# Side chains at the interface of a minibinder and a Thermomonas peptidase domain

The target is a peptidase S24/S26A/S26B/S26C domain-containing protein from Thermomonas. The binding site combines its N-terminal helical stretch with neighbouring strands that display both nonpolar side chains and arginines.

Target sequence: METTTANVRIELAQDTLRQFGFLRMRATGSSMLPAIAPGDLLTFRACSADQAQPGQVVLLRRSQGLVAHRLVACEGALLTTRGDALAATDEPAATASLLGVLVGQERGLRNLPAGGRYWLRRQRAARWLIQRFDAAHRLLNRMPVLVRLAA

The starting binder, 73 residues long: RDIEYSIVVEIFPIGDDYIRLIIYRNLNPKYKDGYVIIEVSKDGKVKILEKEGDVDEEKVQKMIDRVKELFKQ

Backbone model:
């Protein structure tokens, strides 16, 4: 099988985290809106599952690539995660698939709280709207300024 | 401060042709101490697009070598 540049990026990111303890990646999807917007520069620290806590954003290796989603629960050898903009949790993942935890987040020139202020009432309301209404999700995805206000 | 002994790497797949790396010395702030922008092609060619200031040459070479190795798999 021929190795693609996308696969090289995935493997190199894992190696970078393992070797140097930190990795910076640009967010490319909208599954973590409003906390993380496409284009945000994310800093991950290498960690094991016992160092991650529910409410943090974690970087996982899945079969289709790397996923940065919010840790919901850790039970035994399994982790449950969810994208903030998604109504359903992800399929449970093995604890060994956890690569790191989000510790830094930049949008343009501004430093943001890593993973947003997840527990605030306005954050819960924004997530509820995004999860229920496609228009709210699409609007926030296209207008990073509005995502910053919701954060 | 473990961050000061590490490099920070941004990794970009550019089509199916090469990997672009932006590598800088530490997290804060990313341009102040220097950076390098490198492209590594599938055939192993390395092109330095930009290089400014202080960079960790040994770790940069480690990243280049790893990309070359991954393309061979």
């Amino acid at each position: 099988m021929e190795t693609t540049t996308a696969n090289v990026r995935i493997e190199l990111a894992q190696d970078t985290l393992r070797q140097f303890g930190f990795l910076r990646m640009r967010a490319t999807g909208s599954s973590m809106l409003p906390a993380i917007a496409p284009g945000d520069l994310l800093t991950f620290r290498a960690c094991s599952a016992d160092q991650a806590q529910p409410g943090q954003v974690v970087l996982l290796r899945r079969s289709q690539g790397l996923v940065a989603h919010r840790l919901v629960a850790c039970e035994g050898a399994l982790l449950t995660t969810r994208g903030d903009a998604l109504a359903a949790t992800d399929e449970p993942a093995a604890t060994a698939s956890l690569l790191g935890v989000l510790v830094g987040q930049e949008r343009g020139l501004r430093n943001l709280p890593a993973g947003g202020r997840y527990w605030l009432r306005r954050q819960r309301a924004a997530r509820w709207l995004i999860q229920r209404f496609d228009a709210a999700h699409r609007l926030l995805n296209r207008m990073p300024v509005l995502v910053r206000l919701a954060a | 401060r473990d961050i000061e002994y590490s490099i920070v790497v941004e990794i970009f797949p550019i089509g199916d042709d090469y990997i672009r790396l932006i590598i800088y010395r530490n997290l804060n702030p990313k341009y102040k101490d220097g950076y390098v922008i490198i492209e590594v092609s599938k055939d192993g060619k390395v092109k330095i697009l930009e290089k400014e200031g202080d960079v960790d040459e040994e770790k940069v070479q480690k990243m280049i070598d790893r990309v070359k190795e991954l393309f061979k798999q």

The structures are predictions, and every verdict on binding is computed from them rather than measured. Each trial mutates the template, meaning the best design so far.

## The binder's helix and the target's Leu12 and Phe20

Trial 1 makes Lys59Glu and Leu70Pro in the binder's helix, and predicted binding is much weaker. In the template, Lys59 lies against the target's Phe20, and Leu70 covers its Val8, Glu11 and Leu12. The mutant has no reliable placement. Proline disrupts helices and offers less nonpolar surface, making it the likelier culprit, though the charge reversal may contribute.

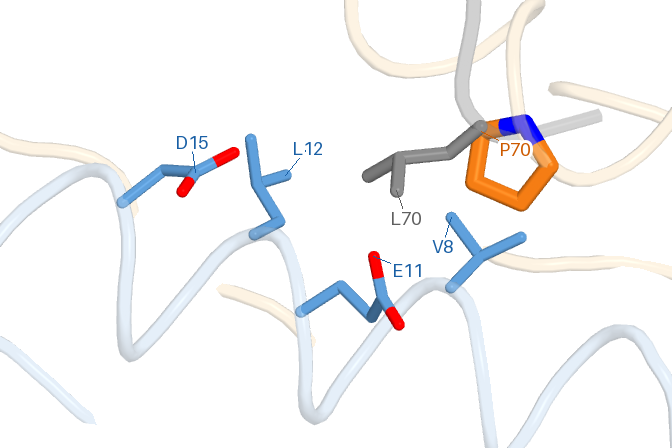
Binder Leu70Pro near target Val8, Glu11, Leu12 and Asp15, with the old side chain gray, the new one orange and target residues blue. Dashes in these pictures mark polar contacts in a single prediction; only those that persist from model to model count as bonds in the text.

Trial 2 combines Ile3Val, Ile7Val and Leu21Gln, and the binder is far less likely to bind, by the model. The two loop isoleucines rest on the target's Phe22 and Phe20 respectively, while Leu21, in the second strand, grazes its Leu12. No dependable complex emerges. Shorter side chains may miss the rings, and glutamine may unsettle the binder's nonpolar packing.

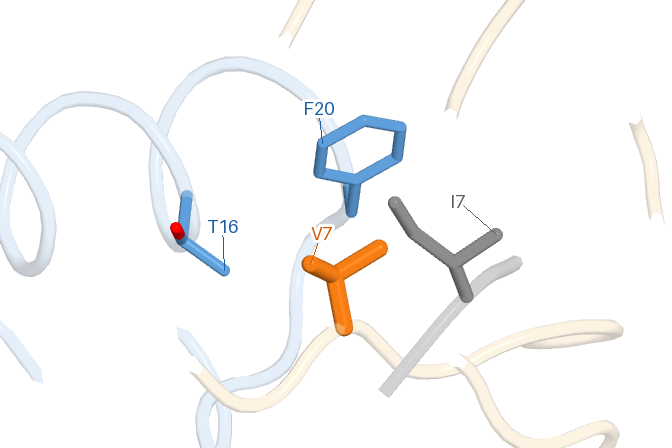
Binder Ile7Val beside target Thr16 and Phe20.

Trial 3, with Pro13Ala, Tyr24Asp and Met63Leu, comes out ahead in the prediction and becomes the template. In the binder's second strand, Tyr24 only brushes the target's Arg24, whereas aspartate forms a salt bridge with it. Ala13 keeps proline's contacts with target Thr5 and Arg9 while giving the first strand a backbone NH. Leu63 holds target Phe20 but gives up Leu12, and binder Ile19 gains target Arg9. The charge pair is an appealing explanation, but the three share the credit.

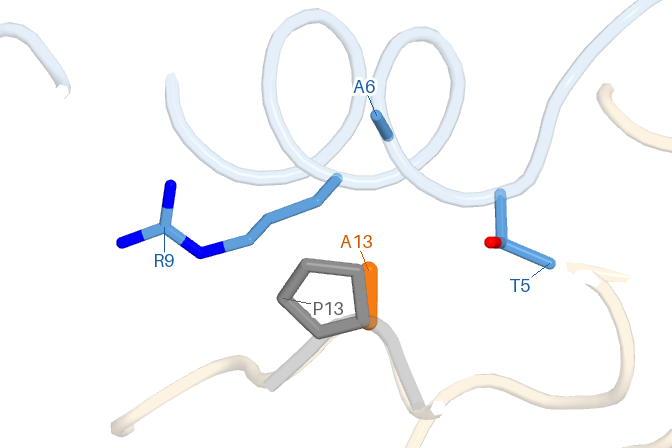
Binder Pro13Ala with target Thr5, Ala6 and Arg9.

In trial 4, Val67Tyr and Gln73Phe are predicted to weaken binding sharply. The helix's Val67 sits on the target's Leu12, and the terminal Gln73 makes a backbone hydrogen bond to its Thr3. The model cannot place the mutant with confidence. A tyrosine ring may be too large for the space valine fills.

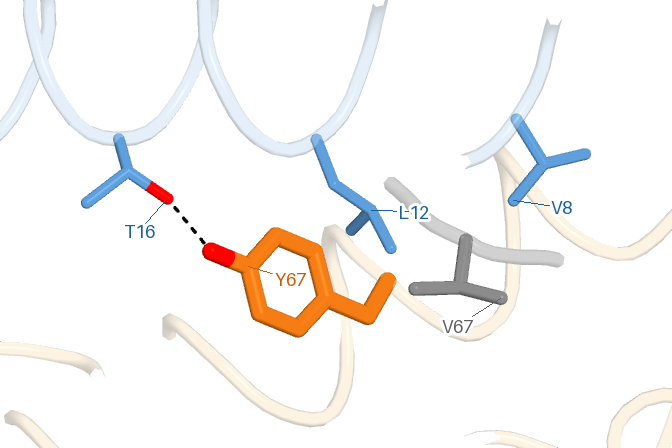
Binder Val67Tyr near target Val8, Leu12 and Thr16.

## The two ends of the binder's first strand

Trial 5 changes three loop residues, Glu4Ile, Ser6Lys and Asn26His, and falls far behind in the prediction. Ser6 hydrogen-bonds to the backbone of target Phe20 and touches Phe22; lysine keeps neither contact. Position 4 has no lasting contact either way, and His26 merely skims target Arg24. Farther along, binder Ile11 and Gly15 lose their backbone bonds to target Arg9 and Thr5, suggesting that the whole strand sits less well.

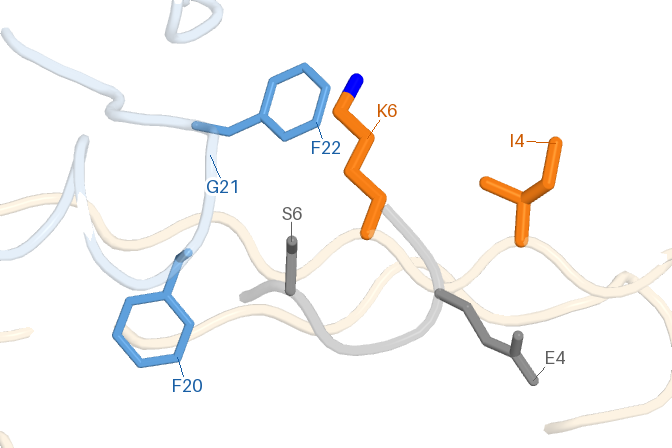
Binder Ser6Lys and Glu4Ile by target Phe20, Gly21 and Phe22.

With Phe12Asn and Tyr18Pro, trial 6 is predicted to bind far more weakly. Both original residues make only glancing contact, Phe12 with the target's Arg9 and Tyr18 with its Thr5. Asn12 adds hydrogen bonds to that arginine, yet binder Ile11 and Gly15 again lose their backbone bonds, and Ala13 leaves target Thr5. Proline in the second strand may distort the hairpin enough to outweigh the new bonds.

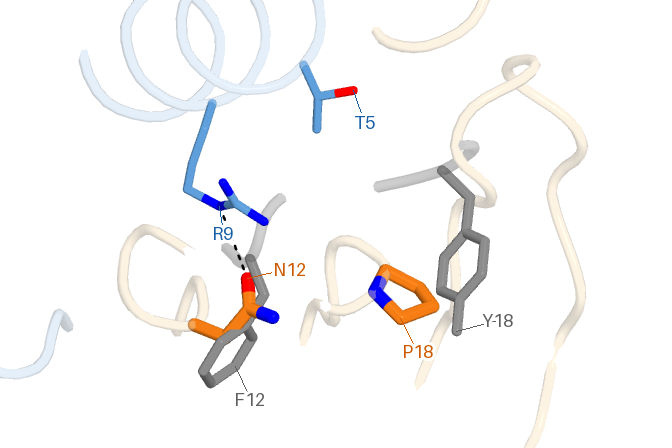
Binder Phe12Asn and Tyr18Pro with target Thr5 and Arg9.

Trial 7 brings Ala13Val, Arg25Ile and Leu70Phe, and predicted binding drops steeply. Replacing the loop's Arg25 removes a positive charge near the target's Arg24, which seems helpful on paper, but no trustworthy pose results. Valine may crowd target Thr5 and Arg9 where alanine fits, or phenylalanine may overfill leucine's place on target Val8, Glu11 and Leu12.

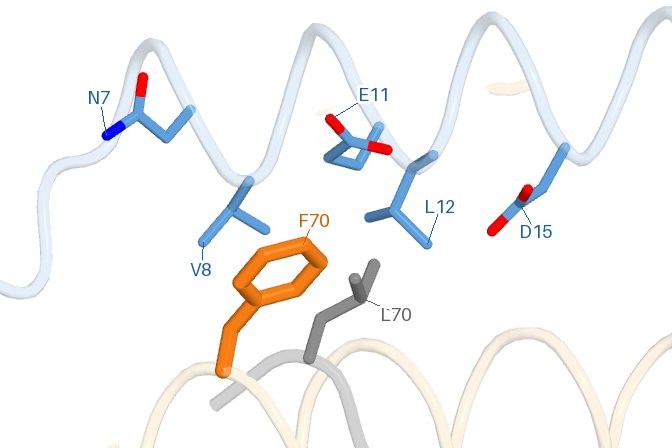
Binder Leu70Phe among target Asn7, Val8, Glu11, Leu12 and Asp15.

## The middle of the binder's helix

Trial 8, Ile48Val with Val67Thr, is predicted to strengthen binding, and both mutations are carried forward. Position 48, in the fourth strand, stays clear of the target. Threonine has nearly valine's shape and still rests on target Leu12, consistent with size mattering at 67. The backbone bond to target Thr5 passes from binder Gly15 to Asp16. These small shifts do not clearly explain the gain.

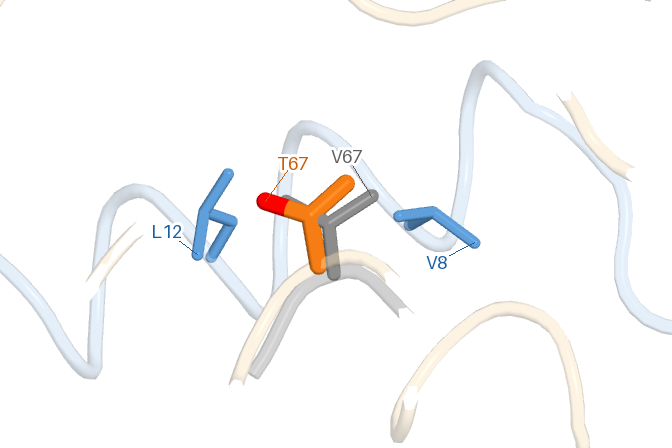
Binder Val67Thr against target Val8 and Leu12.

Trial 9 introduces Gly15Tyr and Leu63Ile, leaving the binder much less likely to bind, by the model. Ile63 keeps the target's Phe20 and adds Leu12, while Tyr15, like glycine, hardly reaches its Thr5. Next door, however, binder Asp16 loses hydrogen bonds to that threonine. The turn may need glycine's backbone freedom, although isoleucine's poorer fit to a helix could also matter.

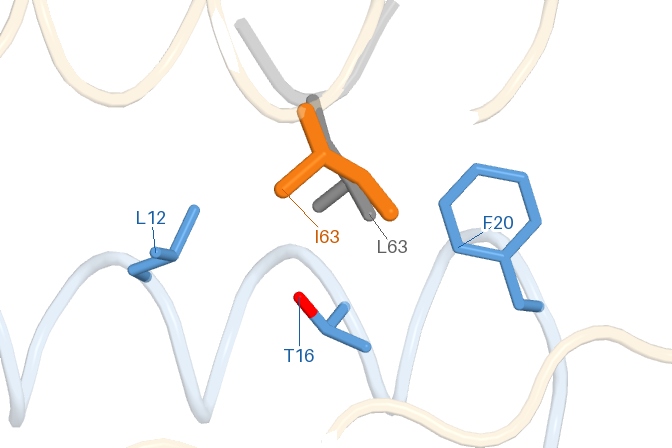
Binder Leu63Ile with target Leu12, Thr16 and Phe20.

## Along the binder's first strand

For trial 10, Val9Leu and Ile19Thr, predicted binding is far weaker. Val9 touches target Thr16 and pairs backbone to backbone with target Arg24. Leucine reaches Leu12 as well as Thr16 but loses that pairing. Ile19 covers target Thr5, Val8 and Arg9, whereas the smaller, polar threonine makes only faint contact. Binder Glu10 picks up target Leu41, but Ile11 and Asp16 each lose a hydrogen bond, so both ends of the strand appear disturbed.

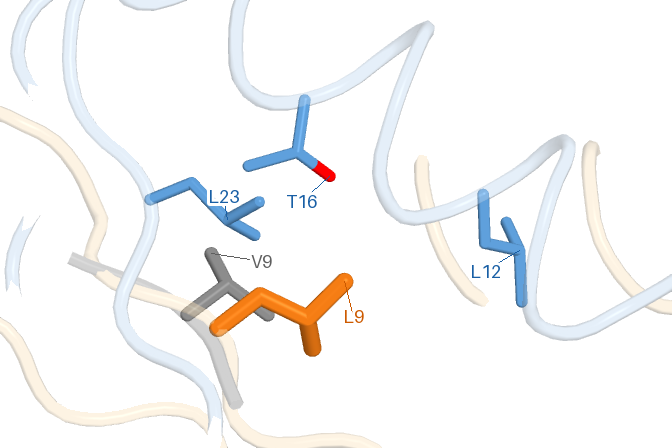
Binder Val9Leu near target Leu12, Thr16 and Leu23.

Trial 11 applies Glu4Gln, Val9Ala and Ile11Met and lands well behind in the prediction, without a credible pose. In the template, Glu4 lies on target Phe22, while Ile11 hydrogen-bonds through its backbone to target Arg9 and nestles against Arg9, Leu12 and Ala13. Valine and isoleucine branch at the beta carbon, which favors strands, so replacing both plausibly costs shape as well as packing.

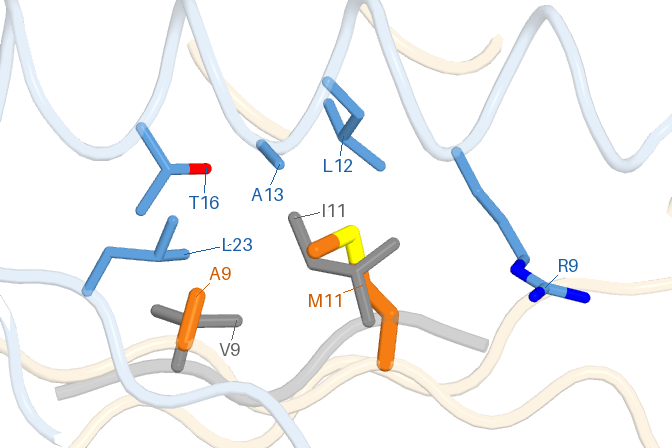
Binder Ile11Met and Val9Ala with target Arg9, Leu12, Ala13, Thr16 and Leu23.

Trial 12 pairs Tyr5Asn with the reversion Ala13Pro and is predicted to bind more weakly. Binder position 5 has no stable contact before or after, and proline touches target Thr5 and Arg9 just as alanine does. Binder Ser6 gains target Phe22, but Asp16 loses two bonds to target Thr5 as Gly15 regains one. Alanine may position the turn better, though Tyr5Asn prevents a clean comparison.

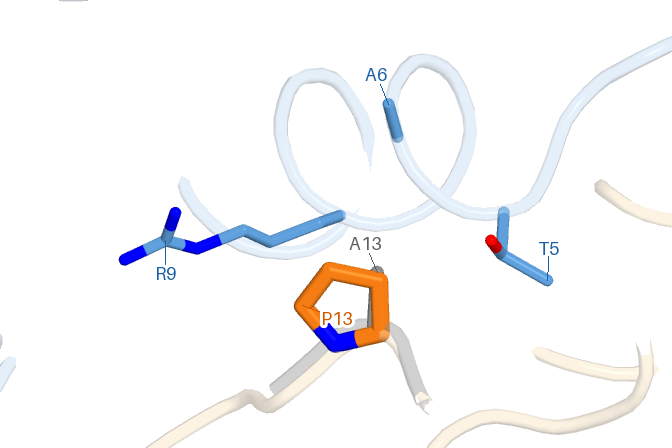
Binder Ala13Pro beside target Thr5, Ala6 and Arg9.

Trial 13 makes Glu4Phe, Glu10Gln and Glu57Lys, and predicted binding is essentially unchanged, so the template stays. Gln10 still lies along the target's Arg24 but gives up glutamate's salt bridge to Arg26. Phe4 loses the contact with target Phe22, and helix position 57 remains away from the interface. Neither lost contact appears essential.

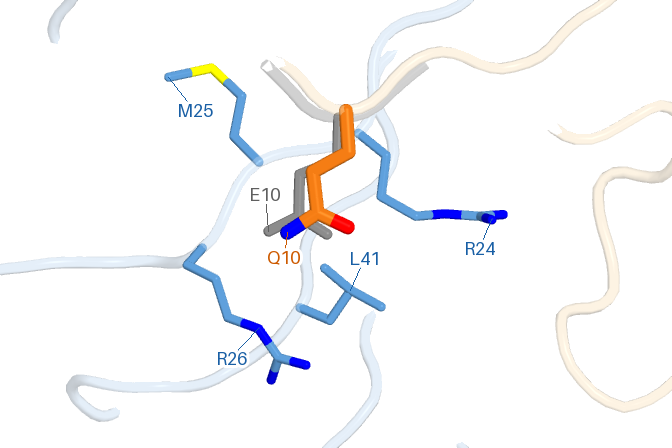
Binder Glu10Gln with target Arg24, Met25, Arg26 and Leu41.

## The binder's loops and the turn at target Thr5

In trial 14, Asp16Ser, Leu21Phe and Lys59Tyr are predicted to weaken binding greatly. Asp16 hydrogen-bonds to both the backbone and side chain of target Thr5, which serine scarcely touches, although binder Gly15 recovers a bond there. Tyr59 stays on target Phe20 as binder Leu63 leaves it, and Phe21 and Ile19 now press on target Leu12. A looser turn or crowding by the new rings could be responsible.

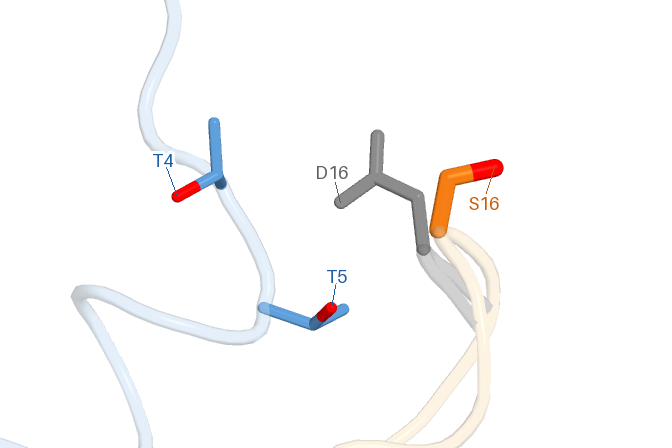
Binder Asp16Ser next to target Thr4 and Thr5.

Trial 15, with Glu4Lys, Ala13Val and Ile19Lys, is also far less likely to bind, by the model, and its placement is uncertain. Lys19 puts a positive charge where isoleucine meets the target's Thr5, Val8 and Arg9, probably an unwelcome setting. Val13 again adds bulk by Thr5 and Arg9, and Lys4 reverses the charge of the residue lying on target Phe22.

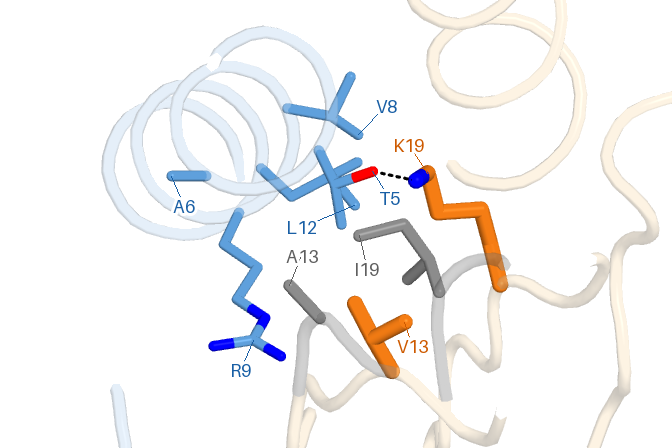
Binder Ile19Lys and Ala13Val with target Thr5, Ala6, Val8, Arg9 and Leu12.

Trial 16 combines Ser6Lys, Glu10Gln and Asn26Ser, and comes out far behind in the prediction. Lys6 trades a light touch on target Phe20 for packing on Phe22, Ser26 grazes target Arg24, and Gln10 again lacks the bridge to target Arg26. Since Glu10Gln is tolerated in trial 13, suspicion falls on positions 6 and 26, both also changed in trial 5. The contacts cannot separate them.

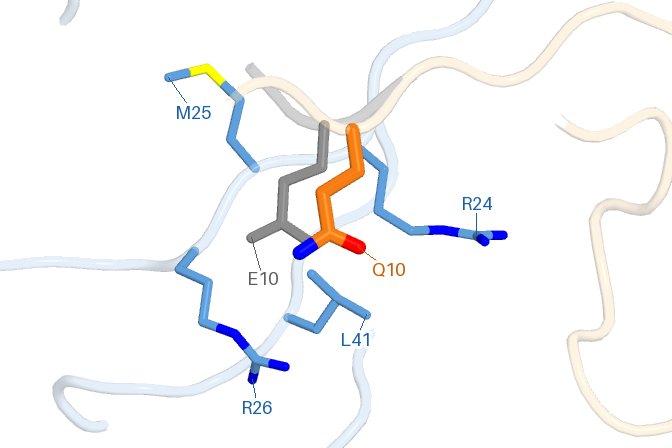
Binder Glu10Gln alongside target Arg24, Met25, Arg26 and Leu41.

Trial 17, Phe12Met and Asp16Asn, comes out about level in the prediction and is not kept. Methionine, like phenylalanine, only brushes the target's Arg9. Asparagine retains the bond to the backbone of target Thr5 and loses the other two, while binder Gly15 bonds to Thr5 and Val8 gains target Phe22. The turn apparently manages without a negative charge.

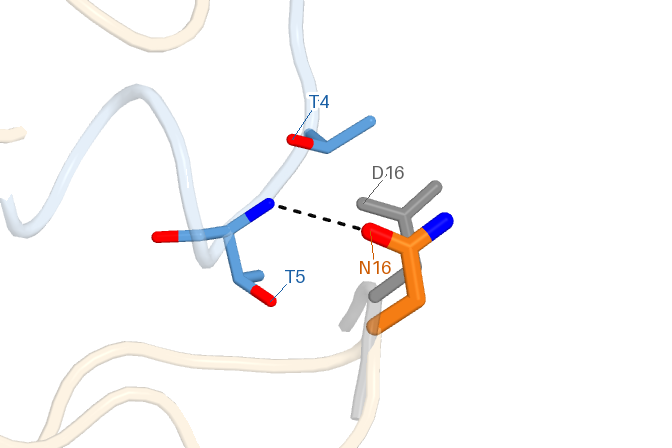
Binder Asp16Asn by target Thr4 and Thr5.

## The target's strands around Phe22 and Arg24

With Phe12Ile and Leu27Ile, trial 18 is predicted to bind more tightly and becomes the template. The loop's Leu27 has no settled contact, but isoleucine sits on the target's Phe22 and Thr43. Ile12 has no steady contact itself, though its branching may stabilize the strand. Binder Val8 gains target Phe22, Ile11 gains target Leu23, and Leu63 shifts from target Phe20 to Leu12. Wider nonpolar coverage is a plausible cause, with neither mutation isolated.

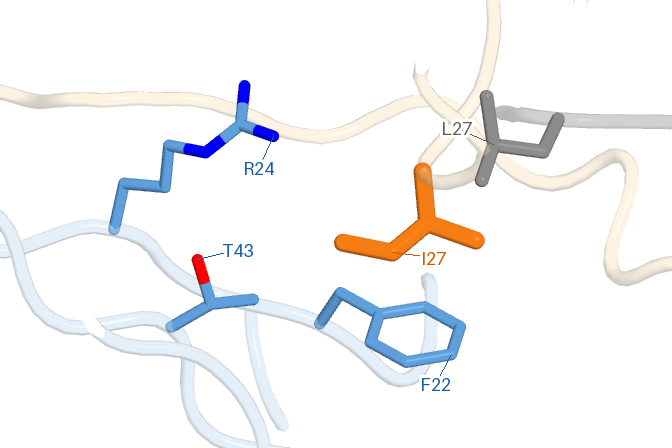
Binder Leu27Ile with target Phe22, Arg24 and Thr43, the old binder laid onto the new pose.

Trial 19 makes Val9Ile and Glu10Phe, and predicted binding is much weaker. Phe10 abandons the target's Arg24 and Arg26 for its Leu12, Ala13, Thr16 and Leu23. Ile9 loses target Thr16 and the backbone pairing, lying against Arg24 instead. Binder Leu63 regains target Phe20, but Ser6 and Ile7 lose their holds on it, and Val8 leaves target Phe22. The strand seems to have slipped out of register, perhaps to bury the new ring.

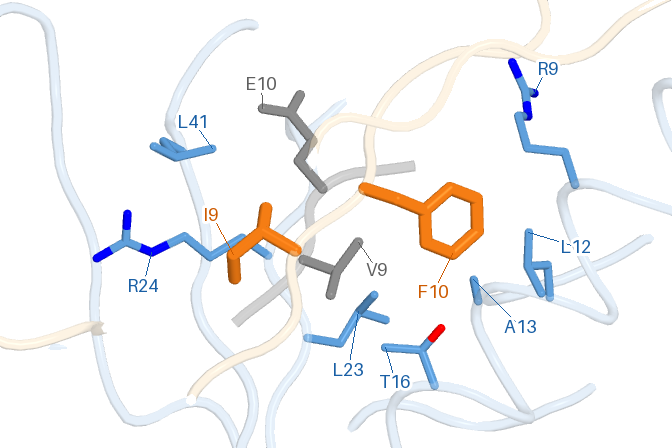
Binder Glu10Phe and Val9Ile with target Arg9, Leu12, Ala13, Thr16, Leu23, Arg24 and Leu41.

## The whole interface

The best design comes from trial 18 and carries Phe12Ile, Pro13Ala, Tyr24Asp, Leu27Ile, Ile48Val, Met63Leu and Val67Thr. Its modelled interface is confident, and its predicted binding is far stronger than the starting binder's.

Final sequence: RDIEYSIVVEIIAIGDDYIRLIIDRNINPKYKDGYVIIEVSKDGKVKVLEKEGDVDEEKVQKLIDRTKELFKQ

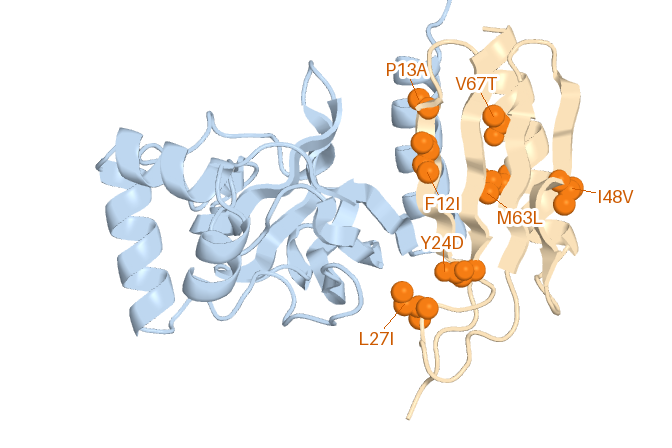
The final complex, target pale blue and binder pale orange, with side chains that differ from the start shown as orange spheres.

The predictions favor a binder strand held by backbone hydrogen bonds, from Val9 to target Arg24 and from Ile11 to target Arg9, with branched nonpolar side chains at both positions. Around it, the target's Val8 and Leu12 are covered by modestly sized residues from the binder's Ile19, Leu63, Thr67 and Leu70, helped by Phe71. The target's Phe20 and Phe22 suit aliphatic partners such as binder Ile7, Val8 and Ile27.

At the edges, the predictions favor small Ser6 and Ala13, a Gly15 turn with aspartate or asparagine at 16 to meet target Thr5, and Asp24 opposite target Arg24. Position 10 does well with glutamate or glutamine, so polarity seems to matter more there than charge.

Because mutations come in groups, the warnings are inferences. The predictions disfavor proline in the binder's helix or strands, aromatic bulk at 10, 67 or 70, lysine at 6, polar residues at 19, and replacing Val9 even with its close relatives.